# Mutating an antibody Fv against a bacterial DUF2190 family protein

Target, a bacterial DUF2190 family protein: MASGPAKFVQEGGSIDYTPGADVLVGAVVVQADLIGITQAPIKAGQLGSIAVTGVFDFNKAVGAGSAIPAGTLTYWDAAAQNATKNAAAGANKLIGKAVKATVDADTIVRVRLQQ

Starting Fv, with each chain numbered sequentially: VH: EVQLVQSGAEVKKPGASVKVSCKASGYTFIDYEIYWVRQAPGQGLEWIGEIFTFDGSTNFNEKFKSRATLTVDTSTSTAYLELSSLRSEDTAVYYCARLVREFYWGQGTLVTVSS VL: DIQMTQSPSSLSASVGDRVTITCKASQNIDKYLAWFQQKPGKAPKGLIRSADTLLSGVPSRFSGSGSGTDFTLTISSLQPEDFATYYCQQTRSTTHTFGQGTKVEIK

Structure prediction before any mutation:
Amino acid sequence: MASGPAKFVQEGGSIDYTPGADVLVGAVVVQADLIGITQAPIKAGQLGSIAVTGVFDFNKAVGAGSAIPAGTLTYWDAAAQNATKNAAAGANKLIGKAVKATVDADTIVRVRLQQ
Amino acid sequence: EVQLVQSGAEVKKPGASVKVSCKASGYTFIDYEIYWVRQAPGQGLEWIGEIFTFDGSTNFNEKFKSRATLTVDTSTSTAYLELSSLRSEDTAVYYCARLVREFYWGQGTLVTVSS
Amino acid sequence: DIQMTQSPSSLSASVGDRVTITCKASQNIDKYLAWFQQKPGKAPKGLIRSADTLLSGVPSRFSGSGSGTDFTLTISSLQPEDFATYYCQQTRSTTHTFGQGTKVEIK
Repeated sequence: MASGPAKFVQEGGSIDYTPGADVLVGAVVVQADLIGITQAPIKAGQLGSIAVTGVFDFNKAVGAGSAIPAGTLTYWDAAAQNATKNAAAGANKLIGKAVKATVDADTIVRVRLQQ
Repeated sequence: EVQLVQSGAEVKKPGASVKVSCKASGYTFIDYEIYWVRQAPGQGLEWIGEIFTFDGSTNFNEKFKSRATLTVDTSTSTAYLELSSLRSEDTAVYYCARLVREFYWGQGTLVTVSS
Repeated sequence: DIQMTQSPSSLSASVGDRVTITCKASQNIDKYLAWFQQKPGKAPKGLIRSADTLLSGVPSRFSGSGSGTDFTLTISSLQPEDFATYYCQQTRSTTHTFGQGTKVEIK
């Protein structure tokens, strides 16, 4: 039987990533609409990986109206380096859904990656 | 197949209130915020505010904050804008929009405020 | 509030011309800018999100560029259906704001 136009490569929990500058562990990497998380430091030009599945704690915006309810879509504000419920008309890229409710004062939100 | 369908045109007297509805279909209503924008005759677009449909929280243009109320009814997938203490300068076409991933606009609702 | 100033206010161009519209923010908005097209009597239509990302179904002759305070919408070869008013919108702050609009007329 001939195979179709697609072939299995890997499970896909992490994917290859070669940064243009040094990145630390826990960096949020945005590739168009894809979000990935470094789990080790990667030197500029070196092949590393980013996690594209899993549950991660993200820094969260604080203040009035910033609470992120459980089950809601949560976005990455790359300029502020914070997770937020505000999509900002698509300027903030989707991380996934919050798995636990937060209050305005929380500085961390737990999000399951979902693209 | 995403659609935002707004209620029909309104004629109001100064001092009255108006409530415009925006019924969403073709997507999971509570996943995405709804924006409200108006346009006076011959004028540009003016952002009124947004409502986060999951929890009902809002952000407003300060100009409207004292007179505008945004609400949602998740059982009918409908967002509402209520504007009180109407003045002649509130005569405009009022739009709802979902501006996340792809951008969708309602057809607009003309509100005319005249004596 | 962040002020958005578009220039020019209006322009006339011929079919096939390269048209450039600018949008200037009163403070840094990074790439938190969207572009919209509106034809008379119609709701606005999204063209570009995040300053430079073309929305689905938008012809490739439209492009956006810029970051910080200065942004540009370009139509590489103007078509008759591009007669419209164009608006920019910043979404950096929680109070979103639109530019005043640029009317494009085709000769």

All structures and binding outcomes here are computer predictions, and none was measured.

## VL position 32 and CDR-H3

The first variant combined VH F54I, VH V100I and VL Y32D, and computed binding fell sharply. In the starting design, VH Phe54 lay against the target's Thr72 and VH Val100 against Ala87. VL Tyr32 hydrogen-bonded to the target's Asp77 and Asn92 while packing on Ala88, Ala91 and Asn92. The variant could not be placed reliably, so its contacts are unknown. Trading a ring for a carboxylate near Asp77 was a plausible liability, but the VH mutations could also have contributed.

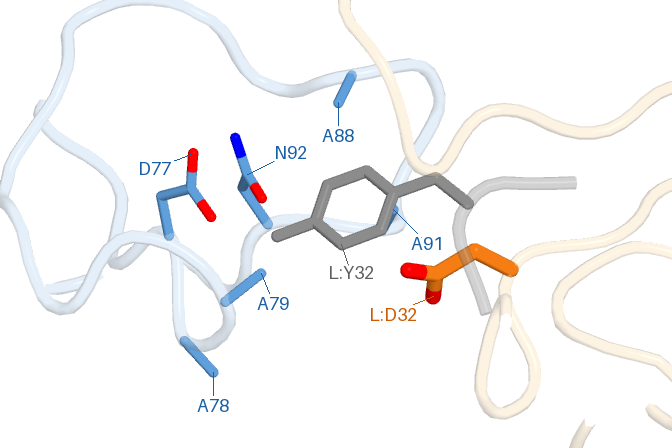
VL Y32D near the target's Asp77, Ala88, Ala91 and Asn92, with the old side chain gray, the new one orange and target residues blue. The close-ups each come from a single predicted structure, whose polar contacts are dashed; the text follows the consensus of the predictions, so the two can differ.

VH R101Y left computed binding essentially unchanged. This CDR-H3 arginine had only grazed the target's Leu94, whereas tyrosine packed on Tyr75, Gly90 and Leu94 and hydrogen-bonded to the backbone of Asn92 and Leu94. The richer contacts did not translate into a gain, and the starting design remained the current lead.

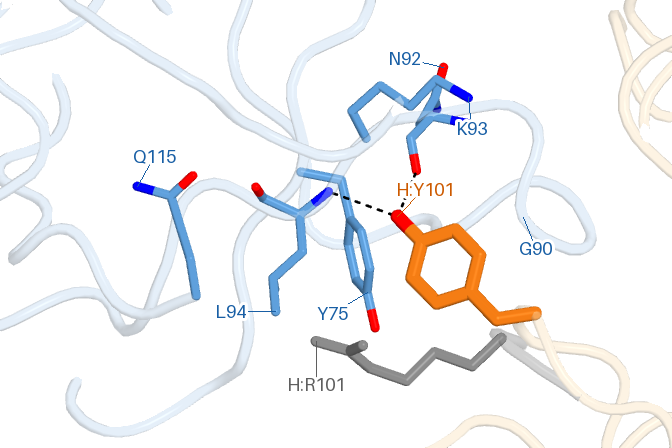
VH R101Y with the target's Tyr75, Gly90, Asn92 and Leu94.

Pairing VH V100R with VL Y32T sent computed binding far down, with no dependable model of the complex. Arginine put a long, charged side chain where valine had met the target's small Ala87. Threonine was probably too short to reproduce the tyrosine's reach to Asp77 and Asn92. Either could have been responsible.

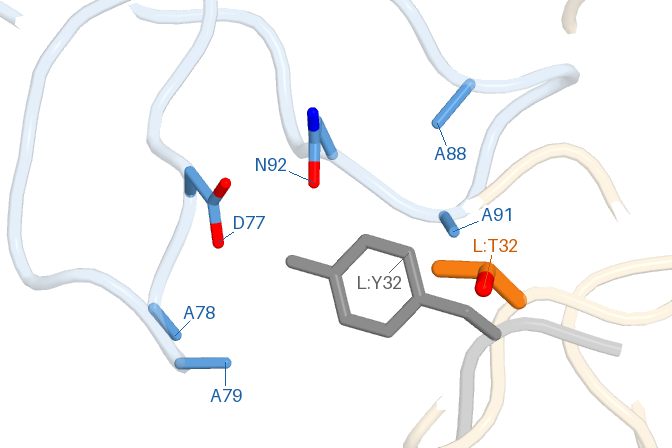
VL Y32T beside the target's Asp77, Ala88, Ala91 and Asn92.

VL Y32T appeared again with VH E50T, and computed binding again dropped steeply. VH Glu50, in CDR-H2, had hydrogen-bonded to the target's Asn86, which a shorter threonine might not reach. The pose was uncertain here too. The shared mutation cast suspicion on VL Thr32, although it was never tested alone.

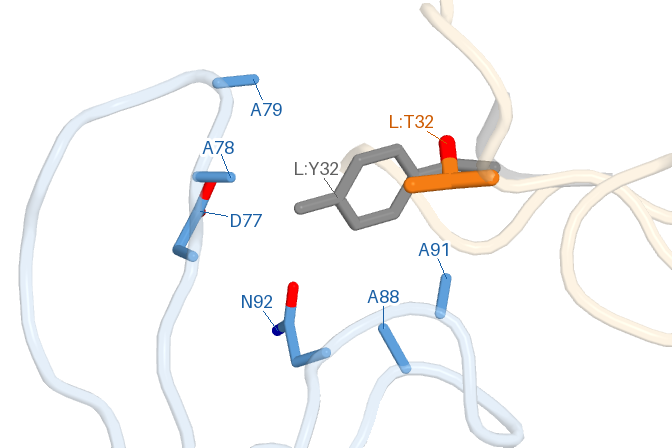
VL Y32T, overlaid on the earlier design's pose, near the target's Asp77, Ala88 and Asn92.

## Contacts with the target's Gly90, Lys85, Asp77 and Ala88

On its own, VL S50E caused a large fall in computed binding. The CDR-L2 serine had hydrogen-bonded to the backbone of the target's Gly90. No trustworthy pose emerged, but glutamate may have been too long for that spot, and it brought negative charge into the neighborhood of the target's Asp33.

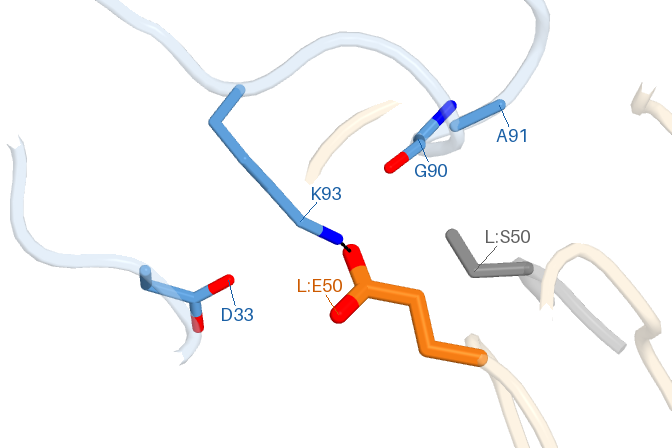
VL S50E with the target's Asp33, Gly90, Ala91 and Lys93.

Computed binding also went down heavily with VH D55S alone. Asp55, in CDR-H2, had packed on the target's Pro69 and formed a salt bridge with Lys85. Serine is polar but cannot supply the countercharge. Although the variant's placement was unreliable, the result suggested that this salt bridge mattered.

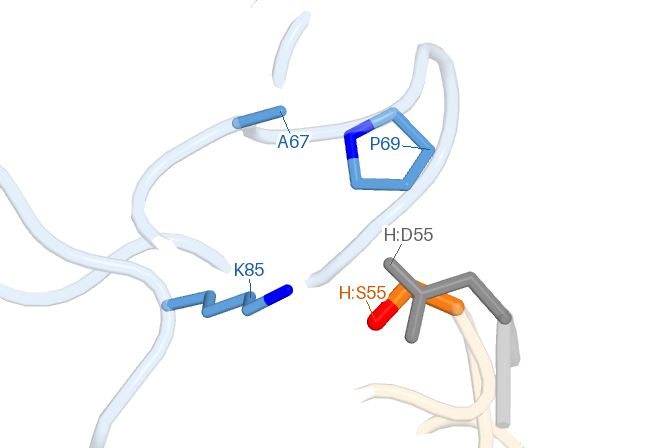
VH D55S, overlaid on the earlier design's pose, beside the target's Ala67, Pro69 and Lys85.

VL D30M, R49H and R92W together lowered computed binding greatly and left the binding mode unresolved. VL Asp30 had made only glancing contact with the target's Ala79, but both arginines had charged partners. Framework Arg49 paired with the target's Asp33 and hydrogen-bonded to the Gly90 backbone, while Arg92 in CDR-L3 paired with Asp77. Losing those salt bridges was a likely cost, even though Arg49 had also sat near the like-charged Lys93.

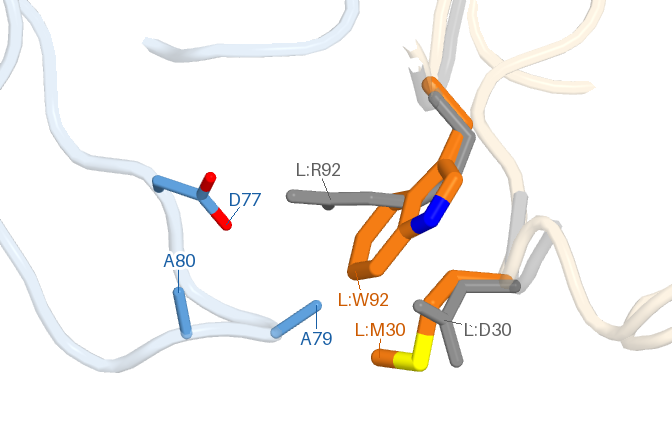
VL R92W and D30M, overlaid on the earlier design's pose, with the target's Asp77, Ala79 and Ala80.

With VL D30Y and T91I, computed binding was far lower and no convincing pose was found. Thr91, in CDR-L3, had packed on the target's Ala88 and Ala89 and hydrogen-bonded to the Ala88 backbone. Isoleucine keeps the branched shape but adds bulk and lacks the hydroxyl, which may have spoiled that fit. The part played by VL Tyr30 could not be separated.

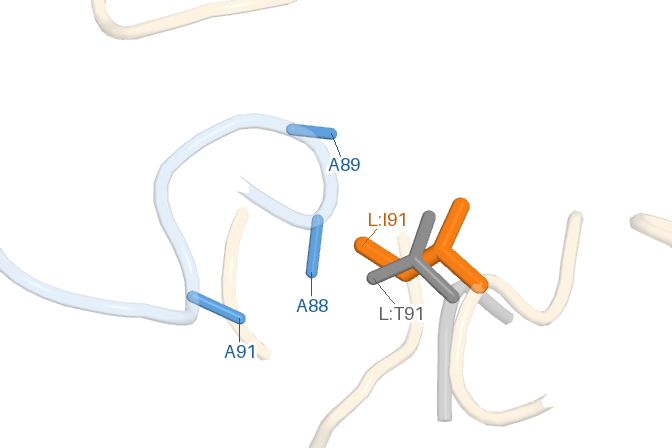
VL T91I against the target's Ala88, Ala89 and Ala91.

## CDR-H1, CDR-L1 and their neighbors

VH E33Q with VL Y32H raised computed binding, and this variant became the current lead. VH Gln33 kept the glutamate's hydrogen bond to the target's Ala87 backbone and added one to Asn86. An amide can both donate and accept hydrogen bonds, which may suit this uncharged stretch of loop. VL His32 retained packing on Ala91 and the hydrogen bond to Asn92, while giving up the tyrosine's other contacts, including the bond to Asp77.

The surrounding contacts shifted too. VH Val100 gained a backbone-to-backbone hydrogen bond with the target's Gly90, VH Asp31 gained a salt bridge with Lys97, and VH Arg101 came to rest on the target's Asp33. VL Ser50 lost its bond to Gly90. Neither mutation could be credited individually.

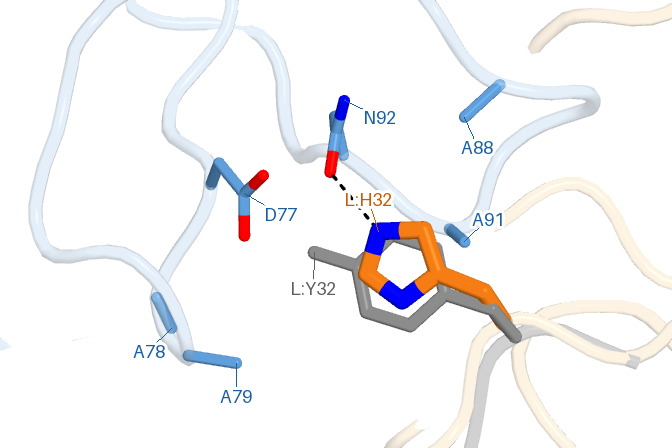
VL Y32H with the target's Asp77, Ala88, Ala91 and Asn92.

On this new background, VH D55T, VH F103V and VL H32K drove computed binding sharply down. Threonine removed the charge facing the target's Lys85, valine shrank a CDR-H3 side chain that had packed on Ala89, and flexible lysine replaced the ring against Ala91. With no reliable structure, all three remained suspects.

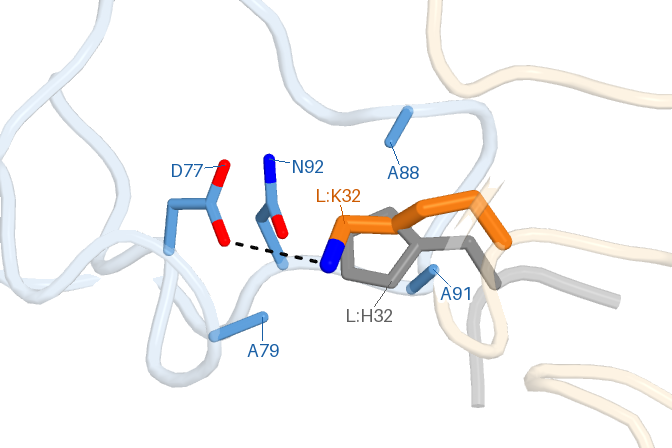
VL H32K near the target's Asp77, Ala91 and Asn92.

VL D30Y, now tested alone, reduced computed binding. Aspartate packed on the target's Ala79 in the current lead, and tyrosine did the same, so the contacts did not explain the decline. The larger ring found no new partner.

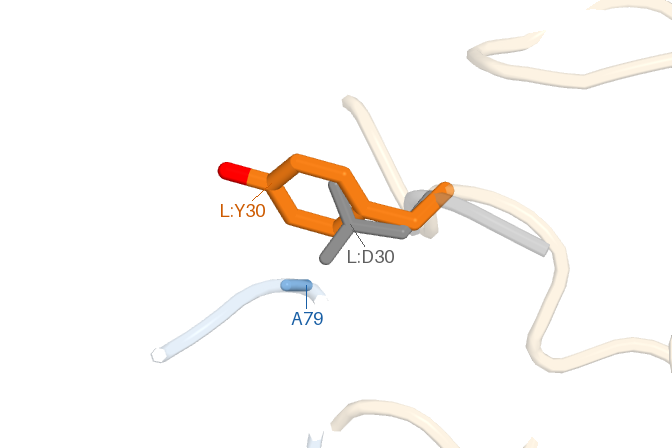
VL D30Y beside the target's Ala79.

A large loss of computed binding followed VH Y35F, VH R101P and VL T91A, and the pose became uncertain. The hydroxyl-bearing VH Tyr35 and VL Thr91 had hydrogen-bonded to the backbone of the target's Ala89 and Ala88, respectively, and both replacements lacked that group. Proline also removed the salt bridge that VH Arg101 now made with the target's Asp33, and might have distorted CDR-H3.

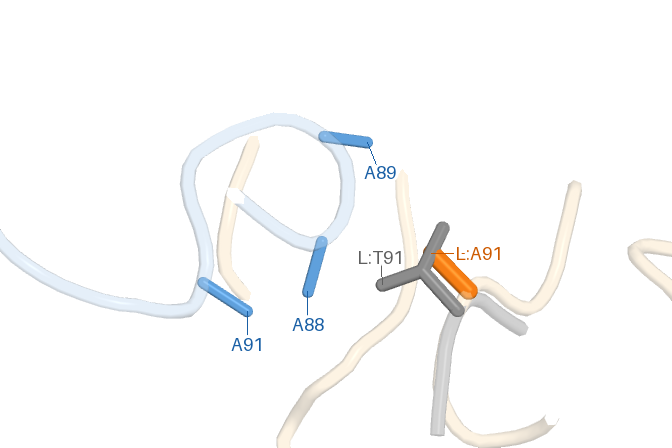
VL T91A with the target's Ala88, Ala89 and Ala91.

## CDR-H2 and the contacts around Gly90

VH F52Y added just a hydroxyl, yet computed binding went far down. Phe52 had packed on the target's Lys85 and Asn86. The variant gave no credible pose to inspect, but one reading is that the ring's tip had no room or partner for a polar group.

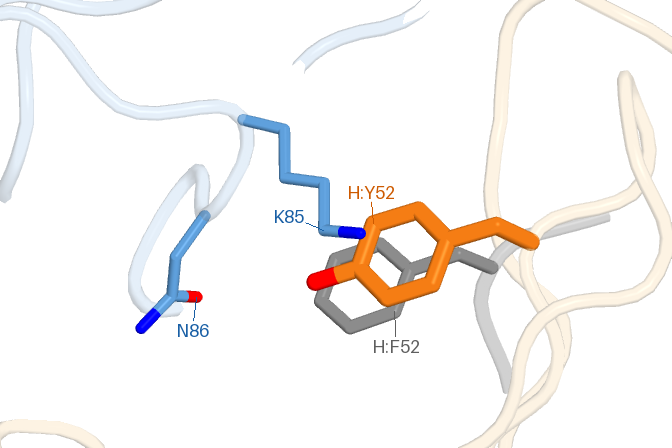
VH F52Y against the target's Lys85 and Asn86.

VL D30E and R49K preserved both charges, but computed binding dropped steeply and the complex could not be modeled with confidence. VL Asp30 had rested on the target's Ala79, while VL Arg49 had engaged both Asp33 and the Gly90 backbone. Lysine may not span those partners as arginine's broad guanidinium group can, although the longer glutamate could also have hurt.

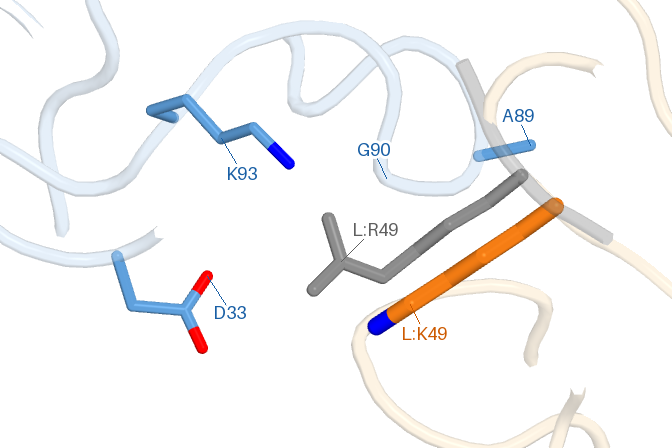
VL R49K with the target's Asp33, Gly90 and Lys93.

Computed binding went up with VH S57D, L99F and R101Y, and all three were carried forward. VH Asp57 turned the serine's hydrogen bond to the target's Lys85 into a salt bridge, joining VH Asp55 at that lysine. VH Phe99 packed on Ala89 as leucine had. VH Tyr101 gave up the salt bridge to the target's Asp33, but packed on Asp33 and Gly90 and hydrogen-bonded to the Leu94 backbone. VH Gln33 also picked up packing on Asn86. R101Y had been neutral in the starting design, but the background had since changed, so the source of the gain remained open.

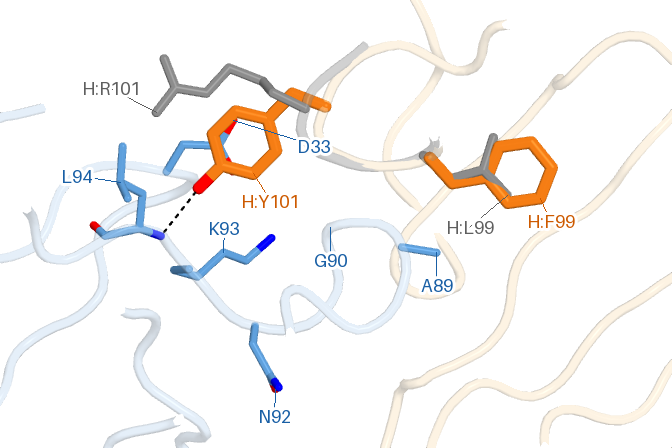
VH R101Y and L99F with the target's Asp33, Ala89, Gly90 and Leu94.

VH F54R increased computed binding and became the current lead. Phenylalanine had by then been packing on the target's Pro69 and Thr72. Arginine kept those contacts, added packing on Gly71 and hydrogen-bonded to its backbone, while VH Gln33 lost its packing on Asn86. The long side chain probably served two purposes, with its hydrocarbon stem covering the surface and its tip donating a hydrogen bond.

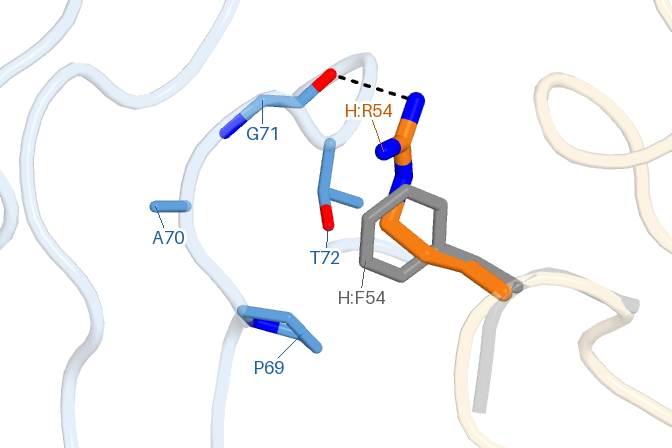
VH F54R with the target's Pro69, Gly71 and Thr72.

Combining VH D55G with VL T91Y cut computed binding severely. Glycine lost the salt bridge to the target's Lys85 and hardly reached Pro69. VL Tyr91 still packed on Ala88 and Ala89 but lacked the threonine's backbone hydrogen bond. VH Gln33, Tyr35 and Glu50 also lost their bonds to the Ala87 backbone, the Ala89 backbone and Asn86, respectively. A new bond from VH Arg54 to Thr72 did not compensate. The bulky tyrosine may have unseated the target loop, though the glycine could have contributed too.

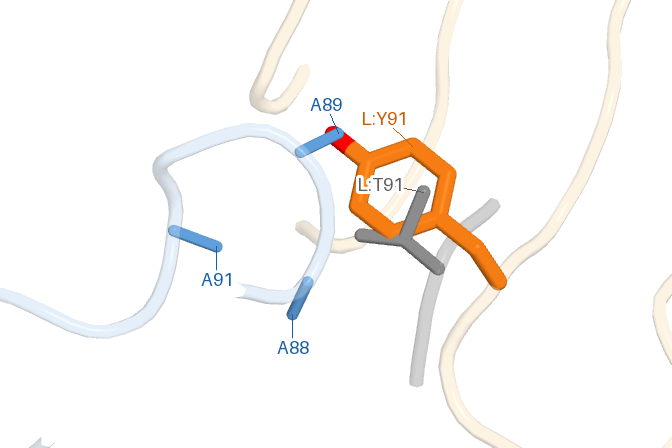
VL T91Y against the target's Ala88, Ala89 and Ala91.

VH F52Q with R54D brought computed binding far down and yielded no reliable pose. Glutamine removed the ring lying on the target's Lys85 and Asn86. Aspartate lacked arginine's reach and hydrogen-bond donors toward Gly71, and it put another negative charge beside VH Asp55 and Asp57. Any of these effects might have mattered.

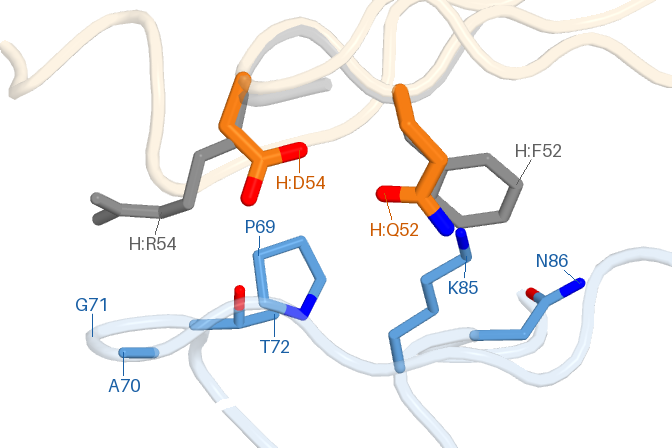
VH R54D and F52Q, overlaid on the earlier design's pose, with the target's Pro69, Gly71, Thr72, Lys85 and Asn86.

## What this target wants from a binder

The best design carried VH E33Q, F54R, S57D, L99F and R101Y with VL Y32H. Its computed binding was far above that of the starting design, and its interface was predicted with confidence.

Final sequence: VH: EVQLVQSGAEVKKPGASVKVSCKASGYTFIDYQIYWVRQAPGQGLEWIGEIFTRDGDTNFNEKFKSRATLTVDTSTSTAYLELSSLRSEDTAVYYCARFVYEFYWGQGTLVTVSS VL: DIQMTQSPSSLSASVGDRVTITCKASQNIDKHLAWFQQKPGKAPKGLIRSADTLLSGVPSRFSGSGSGTDFTLTISSLQPEDFATYYCQQTRSTTHTFGQGTKVEIK

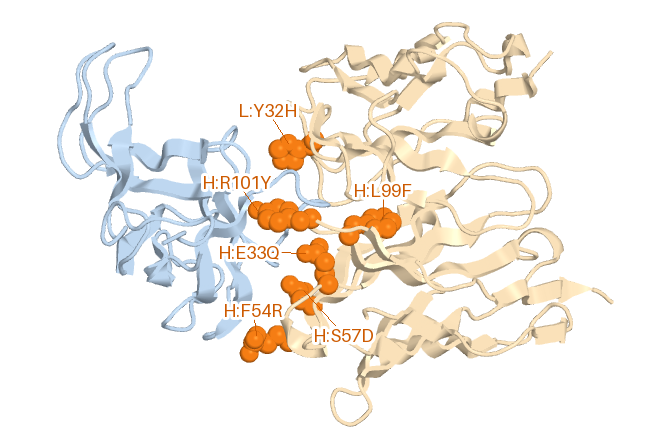
The whole final complex, with the target pale blue, the binder pale orange and side chains that differ from the start as orange spheres.

The predictions favored a close fit around the target's loop from Lys85 to Asn92. Its alanines and glycine offered little side-chain chemistry, so the binder bonded to their backbone through VH Gln33, VH Tyr35, the VH Val100 main chain, VL Arg49 and VL Thr91. VH Phe99 and Phe103 covered Ala89, VH Glu50 and Gln33 held Asn86, and a ring capable of hydrogen bonding at VL 32 met Ala91 and Asn92.

Around that loop, the favored design matched charges, with VH Asp55 and Asp57 at the target's Lys85, VL Arg49 at Asp33 and VL Arg92 at Asp77. It also had phenylalanine at VH 52, arginine at VH 54 reaching the Gly71 backbone, and tyrosine at VH 101 near Leu94.

The clearest things to avoid, each predicted to weaken binding on its own, were serine at VH 55, tyrosine at VH 52, glutamate at VL 50 and, less severely, tyrosine at VL 30. On weaker evidence from combined mutations, the predictions also argued against replacing VL Thr91 or Arg49, or removing the ring at VL 32.